# Exploring a minibinder interface on MobC

The target is MobC, a plasmid mobilization relaxosome protein from Hyphomicrobiales. Its binding site is a largely helical surface running from Ile57 to Glu112.

Target sequence: MARTTTTTTLRLSADERAALDLAAQAEGLGPSAFARLAVVRAAGGTPTPTRKRRSEIAKAIALVLGELGRVGSNLNQVARRANRGGSVEPAELDAIRSELERMTLSVLSLREAAP

Starting binder, a 71-residue minibinder: MTDEEIEERLEQLKAAYRNATDPDERRLVVAAAYSFLSEILRDLPDNTARRLDLAEAVEEWITEAVEEYPS

This is the structural model for those sequences.
Amino acid sequence: MARTTTTTTLRLSADERAALDLAAQAEGLGPSAFARLAVVRAAGGTPTPTRKRRSEIAKAIALVLGELGRVGSNLNQVARRANRGGSVEPAELDAIRSELERMTLSVLSLREAAP
Amino acid sequence: MTDEEIEERLEQLKAAYRNATDPDERRLVVAAAYSFLSEILRDLPDNTARRLDLAEAVEEWITEAVEEYPS
Repeated sequence: MARTTTTTTLRLSADERAALDLAAQAEGLGPSAFARLAVVRAAGGTPTPTRKRRSEIAKAIALVLGELGRVGSNLNQVARRANRGGSVEPAELDAIRSELERMTLSVLSLREAAP
Repeated sequence: MTDEEIEERLEQLKAAYRNATDPDERRLVVAAAYSFLSEILRDLPDNTARRLDLAEAVEEWITEAVEEYPS
């Protein structure tokens, strides 16, 4: 059965890890996300400059960040309970999924309102 | 959907985000990622704890992507 992803393990010196962390922080990324991006770009990806920003996009991003905080907190609580052997209430999952659906629609509305 | 398939789709979303040519493409990837996270939570398997850990990883990436989005 074909797999479309694989895992590669990298061992980094302390200095290399600090440099990775600093570079990732400068991009607003986690270290793993930054490392994968760097590999893709080095292997032949072409960076494309971001040319668009709008006040409407900025407002949508602010709303999404607020909602993400709530979704992240709720998901973390449910995951911690499950990891302790606790049960997961269907209503809690439904609430998280409803929030995600609302956020999806909000983001898609911004696409349709593109300049 | 298996945990392996989730990992694969997450990596595809990450690649699409980094390869996007403008903010509109990145916004579409973020919307797709939200829809994907909702799908992950819809049909939990017997090993619910591991699936929820994976859902958390997806959510964390979405947050990082959105925080980077304006630029």

Structures and outcomes here all come from computation, and none has been confirmed by experiment. Each mutant is compared with the parent sequence, meaning the best design so far. Replacements are always in the binder.

## Arg27Thr/Arg42Glu/Glu68Trp

What follows from replacing two interface arginines and a glutamate outside the interface?

Prediction: The mutant ranks about level with the parent sequence, which stays. In the binder's second helix, Glu42 turns a like-charge encounter with target Arg97 into a salt bridge. However, Thr27 reaches only target Val107, whereas arginine also covers Leu110 and Arg111. Gain and loss may cancel. Trp68 finds no lasting partner.

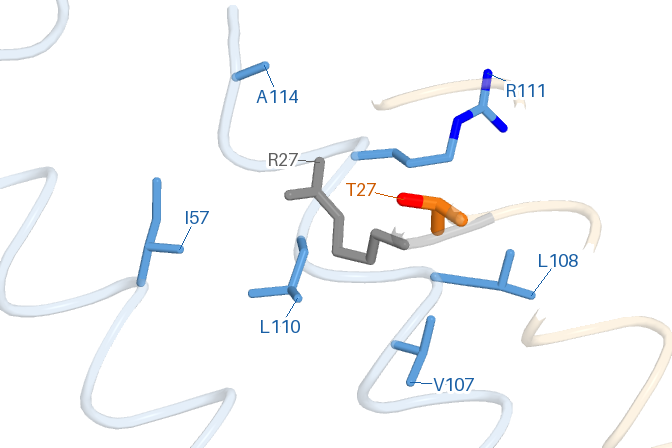
Arg27Thr near target Val107, Leu110 and Arg111, with the old side chain gray, the new one orange and target residues blue. Here and below, any dashes link polar atoms that lie close in one sampled model; a bond that most other predictions lack is treated as absent in the text.

## Glu11Ile/Arg18Lys/Leu37Pro

How do two first-helix replacements fare alongside a proline in the second helix?

Prediction: Binding is far less likely, by the model, with no reliable placement on the target. Positions 11 and 18 have no persistent target contacts in the parent sequence, but Leu37 rests against target Leu100. Proline is the likeliest culprit, since it shortens that hydrophobic side chain and interrupts helical hydrogen bonding.

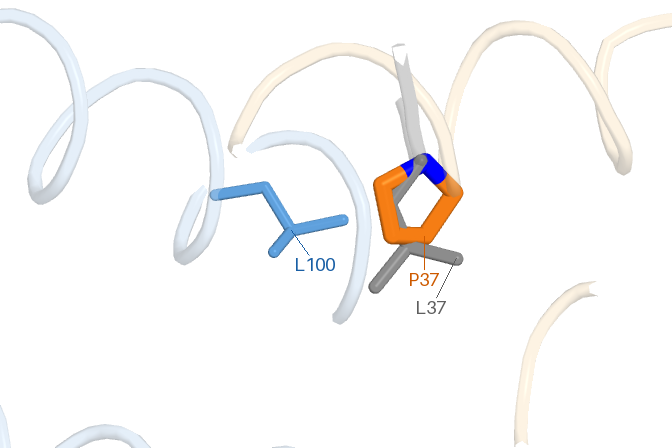
Leu37Pro beside target Leu100, overlaid on the parent's pose.

## Ala31Arg/Leu41Phe/Leu52Trp

What happens when three interface side chains grow?

Prediction: The mutant ranks much lower, and its pose is uncertain. Originally, Ala31 meets target Leu108, Leu41 meets Ile96 and Arg97, and Leu52 meets Val78 and Ala79. Aromatic rings may crowd these spots, and Arg31 would put charge against a leucine, but the effects cannot be separated.

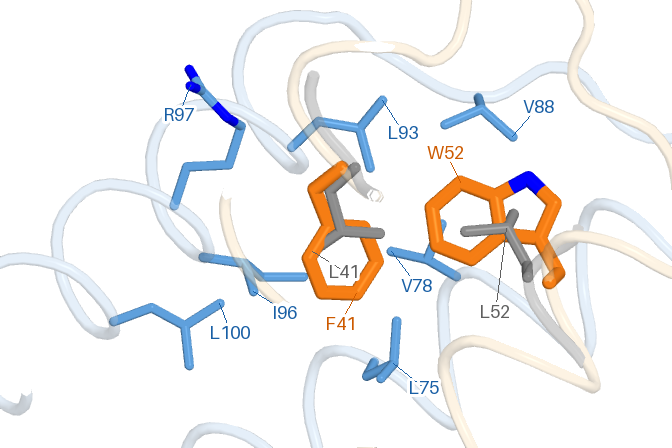
Leu52Trp and Leu41Phe near target Val78, Ile96 and Arg97, overlaid on the parent's pose.

## Arg27Lys/Leu52Ala/Glu59Lys

Where do two lysines and an alanine take the design?

Prediction: Modelled binding is much weaker, with no dependable pose. Lys27 preserves the positive charge. In the third helix, Ala52 removes most of the side chain touching target Val78 and Ala79, while Lys59 reverses the charge beside Gly72 and Leu75. Either could be responsible.

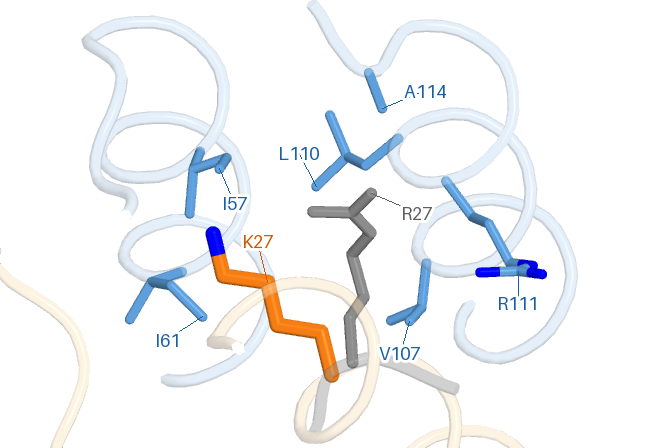
Arg27Lys near target Val107, Leu110 and Arg111, overlaid on the parent's pose.

## Arg42Tyr/Glu67Asp/Glu68Asp

How does the model treat tyrosine at 42 with two shorter acids?

Prediction: This mutant ranks lower and cannot be placed confidently. Tyr42 removes the positive charge near target Arg97, Glu67 only grazes target Leu65 in the parent sequence, and Glu68 has no regular partner. These contacts do not explain the drop, though aspartate generally favors helices less than glutamate does.

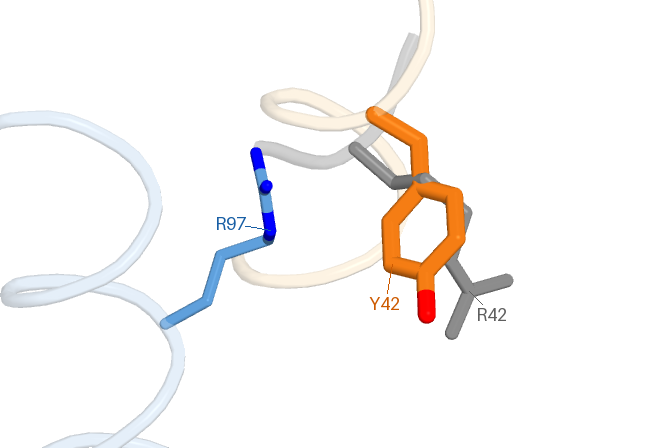
Arg42Tyr beside target Arg97.

## Arg27Ile/Tyr34Thr/Leu37Trp

What comes of redistributing bulk along the second helix?

Prediction: Computed binding is weaker, and no clear pose emerges. Tyr34 spans target Leu68, Met103, Thr104 and Val107, a reach threonine cannot match. Trp37 may crowd target Leu100, and Ile27 is shorter than the arginine that extends to Arg111. Any of these could contribute.

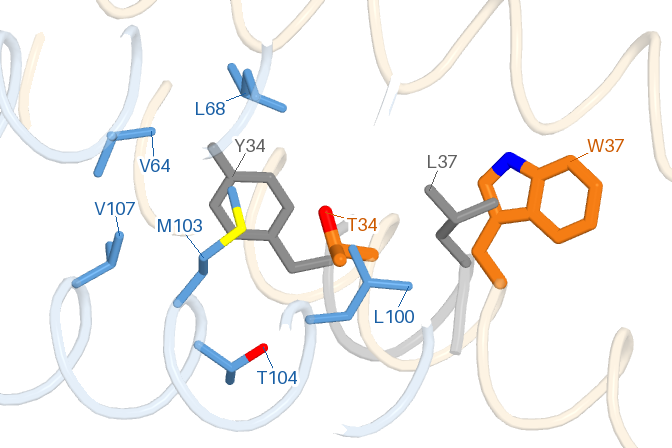
Tyr34Thr and Leu37Trp near target Leu100, Met103, Thr104 and Val107, overlaid on the parent's pose.

## Leu41Ile/Ser71Glu

What does a leucine isomer do, paired with a new final residue?

Prediction: The mutant is less likely to bind, by the model, and its placement is unresolved. Ser71 has no sustained target contact, so suspicion falls on position 41. Isoleucine branches nearer the backbone and may fit target Ile96 and Arg97 less well.

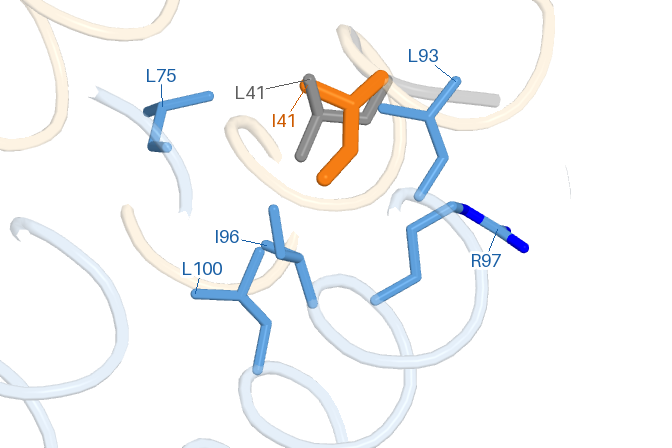
Leu41Ile near target Ile96 and Arg97, overlaid on the parent's pose.

## Ala31Leu/Leu37Ile/Glu59Pro

How does the interface respond to three nonpolar replacements?

Prediction: The ranking falls sharply, with no trustworthy pose. Pro59 probably distorts the third helix where glutamate lies against target Gly72 and Leu75. Extra bulk facing Leu108 and altered branching facing Leu100 may also matter.

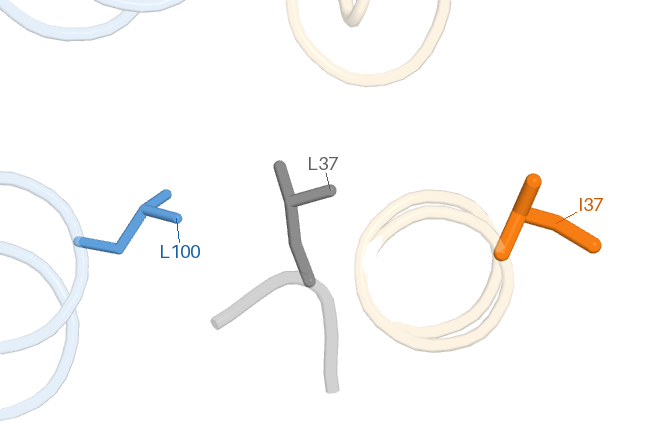
Leu37Ile beside target Leu100, overlaid on the parent's pose.

## Glu4Met/Glu59Lys/Tyr69Leu

What if lysine at 59 accompanies replacements near both chain ends?

Prediction: Expected binding is far weaker, and the model settles on no pose. Glu4 lies outside the interface, while Tyr69 touches target Ile61. Both mutants containing Glu59Lys fall steeply, which casts suspicion on it, although losing the ring at 69 could also contribute here.

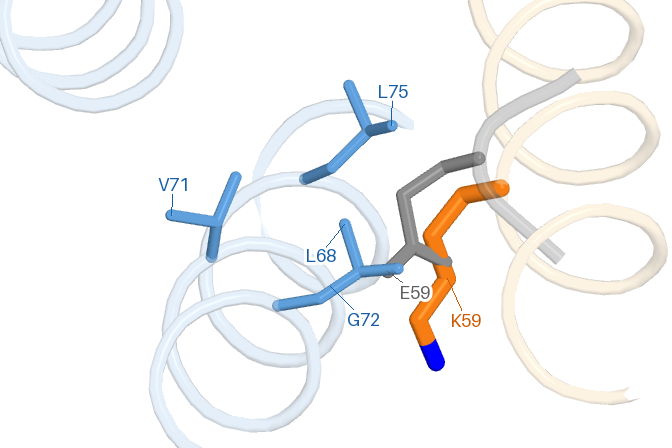
Glu59Lys near target Leu68, Val71, Gly72 and Leu75.

## Glu8Asp/Ala20Gln/Ile62Val

What is the effect of trimming Ile62 while changing two noncontacting residues?

Prediction: Modelled binding is essentially unchanged, so the parent sequence remains. Val62 loses the contact isoleucine makes with target Leu68, while binder Asp24 gains one with target Arg111. The contact at 62 seems dispensable, or its loss is offset.

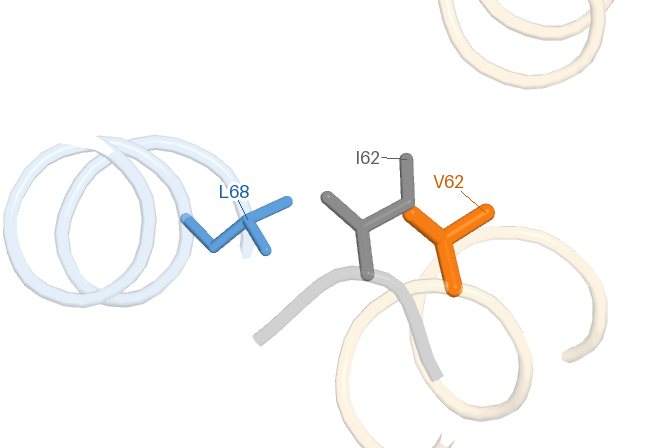
Ile62Val beside target Leu68.

## Ser35Ala/Ala55Pro

What results from alanine in the second helix and proline in the third?

Prediction: The mutant ranks far lower, without a convincing pose. Ser35 only brushes target Thr104, whereas Ala55 sits mid-helix against target Leu75. Backbone distortion by proline is the more plausible cause.

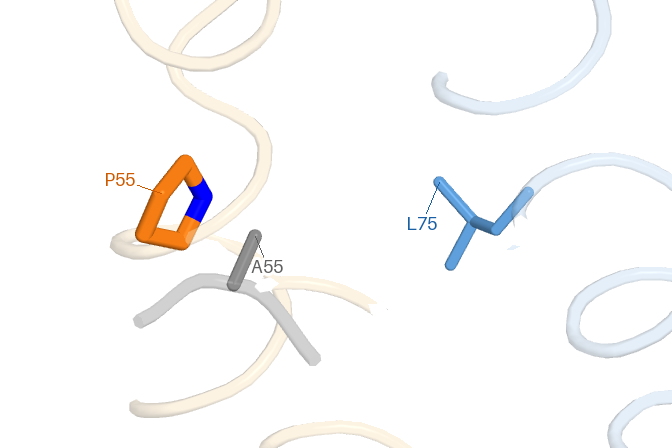
Ala55Pro beside target Leu75.

## Leu28Gln/Tyr34His/Glu67Trp

How does histidine at 34 fare with two replacements at the interface's edges?

Prediction: Computed binding is much stronger, and this mutant becomes the parent sequence. His34 keeps target Met103, Thr104 and Val107, gives up Leu68, and now touches Leu100 and hydrogen-bonds to its backbone. Gln28 loses a faint contact with target Leu108, while Trp67 still only grazes Leu65.

The pose shifts too. A backbone hydrogen bond with target Arg97 passes from binder Ser38 to Leu41, binder Arg27 leaves Val107, and binder Ala31 leaves Leu108. The smaller ring may let the helix sit better, but no replacement is tested alone.

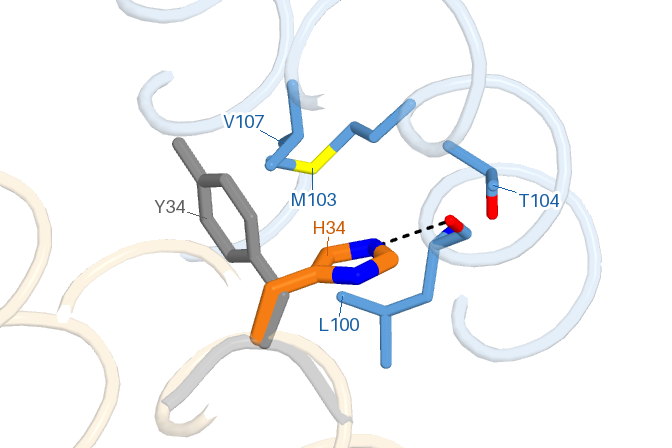
Tyr34His near target Leu100, Met103, Thr104 and Val107, with the old binder overlaid on the new pose.

## His34Leu/Asp43Thr

What happens when position 34 turns aliphatic and a loop loses a charge?

Prediction: The mutant ranks higher and takes over as the parent sequence. Leu34 packs against target Met103 and Thr104 without histidine's hydrogen bond, so that bond appears unnecessary. In another pose shift, binder Arg27 and Val30 meet target Val107, Arg27 hydrogen-bonds to the Leu108 backbone, and binder Leu41 loses its bond with Arg97. Thr43 makes no lasting target contact, which points to position 34 without proving it.

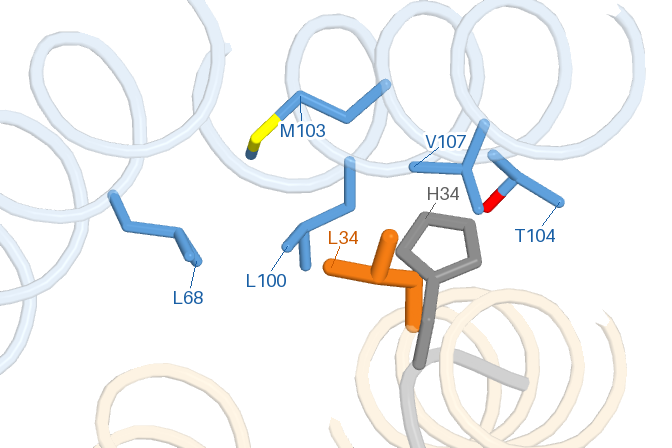
His34Leu near target Leu100, Met103, Thr104 and Val107.

## Ala49Pro/Trp67Arg

What do proline and arginine do at opposite ends of the third helix?

Prediction: Binding is about equally likely, by the model, and the parent sequence is kept. Pro49 retains alanine's contacts with target Ala82 and Asn83, probably because a helix's first turn tolerates proline. Trp67 rests on target Leu65 in the current parent sequence and Arg67 only skims it, so tryptophan seems optional.

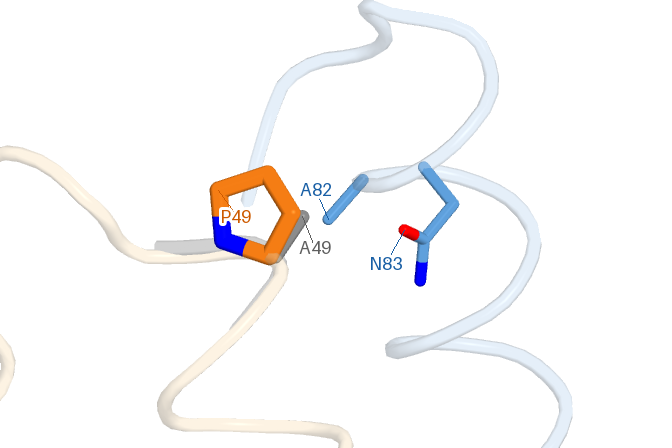
Ala49Pro beside target Ala82 and Asn83.

## Pro23Gly/Leu34Tyr/Leu52Ala

What if tyrosine returns to 34, together with glycine at 23 and alanine at 52?

Prediction: The ranking drops steeply, and the pose becomes uncertain. Tyr34 adds bulk by target Met103 and Thr104, while Gly23 may loosen a helix start that scarcely contacts Glu112. Leu52Ala again pares back the side chain facing Val78 and Ala79. Both mutants carrying it fare poorly, though neither isolates it.

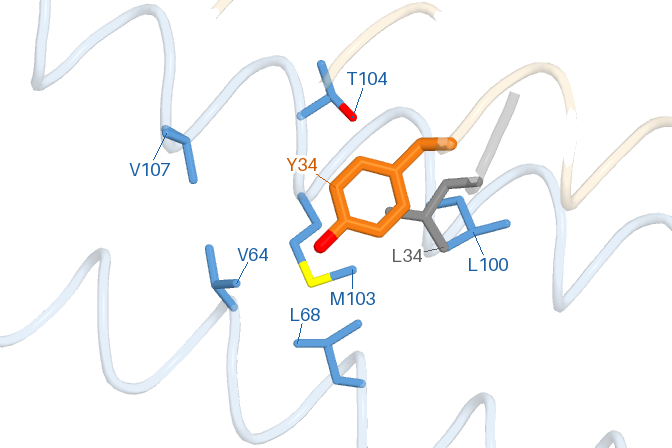
Leu34Tyr near target Leu100, Met103, Thr104 and Val107.

## Val30Ile/Ser38Ala/Glu59His

How does the design respond to an added methyl, a removed hydroxyl and histidine at 59?

Prediction: Expected binding is much the same, leaving the parent sequence in place. Ile30 keeps target Val107. His59 adds packing with target Leu68 and Val71 and hydrogen-bonds to the backbones of Leu68 and Gly72. Meanwhile, Ala38 forfeits serine's side-chain bonds to target Arg97 and Glu101, and binder Arg27 loses its bond to Leu108. These changes may balance.

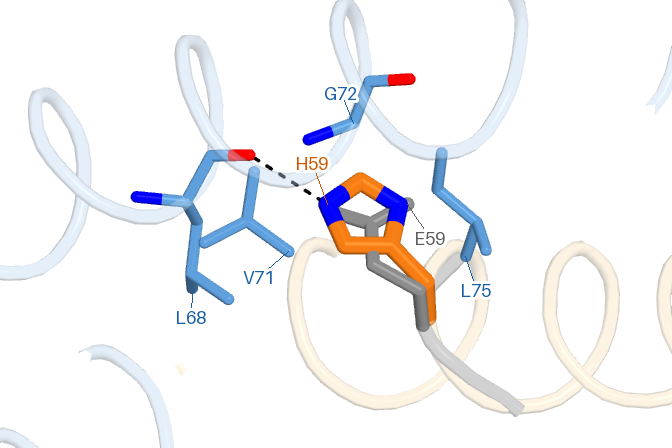
Glu59His near target Leu68, Val71, Gly72 and Leu75.

## What MobC asks of a binder

The best design carries Leu28Gln/Tyr34Leu/Asp43Thr/Glu67Trp relative to the start. It ranks far higher, with a confidently predicted interface.

Final binder: MTDEEIEERLEQLKAAYRNATDPDERRQVVAAALSFLSEILRTLPDNTARRLDLAEAVEEWITEAVWEYPS

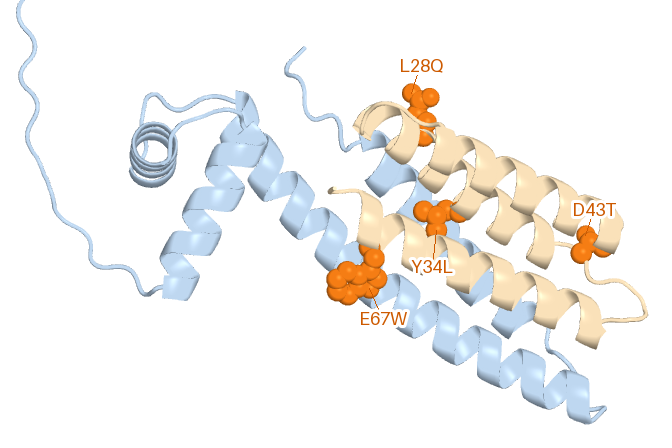
The final complex, with the target pale blue, the binder pale orange and side chains that differ from the start as orange spheres.

The predictions favor two intact binder helices presenting mostly aliphatic side chains to the target. On the second helix, they favor leucine at 34 against Met103 and Thr104, with histidine next best, along with Leu37 against Leu100, Leu41 against Ile96 and Arg97, and a small Ala31 by Leu108. On the third, Leu52 covers target Val78 and Ala79, and Ala55 meets Leu75.

Polar contacts accompany this packing, joining binder Arg27 to the target's Leu108 backbone, Ser38 to Arg97 and Glu101, Asp53 to Asn83, and Glu56 to Asn76. The last two pairings go untested. Binder positions 30, 49, 62 and 67 appear tolerant, and 59 accepts glutamate or histidine.

Although the evidence comes from combined replacements, the predictions argue against mid-helix proline, lysine at 59, alanine at 52, isoleucine at 41, and bulkier side chains at 31, 37, 41 and 52.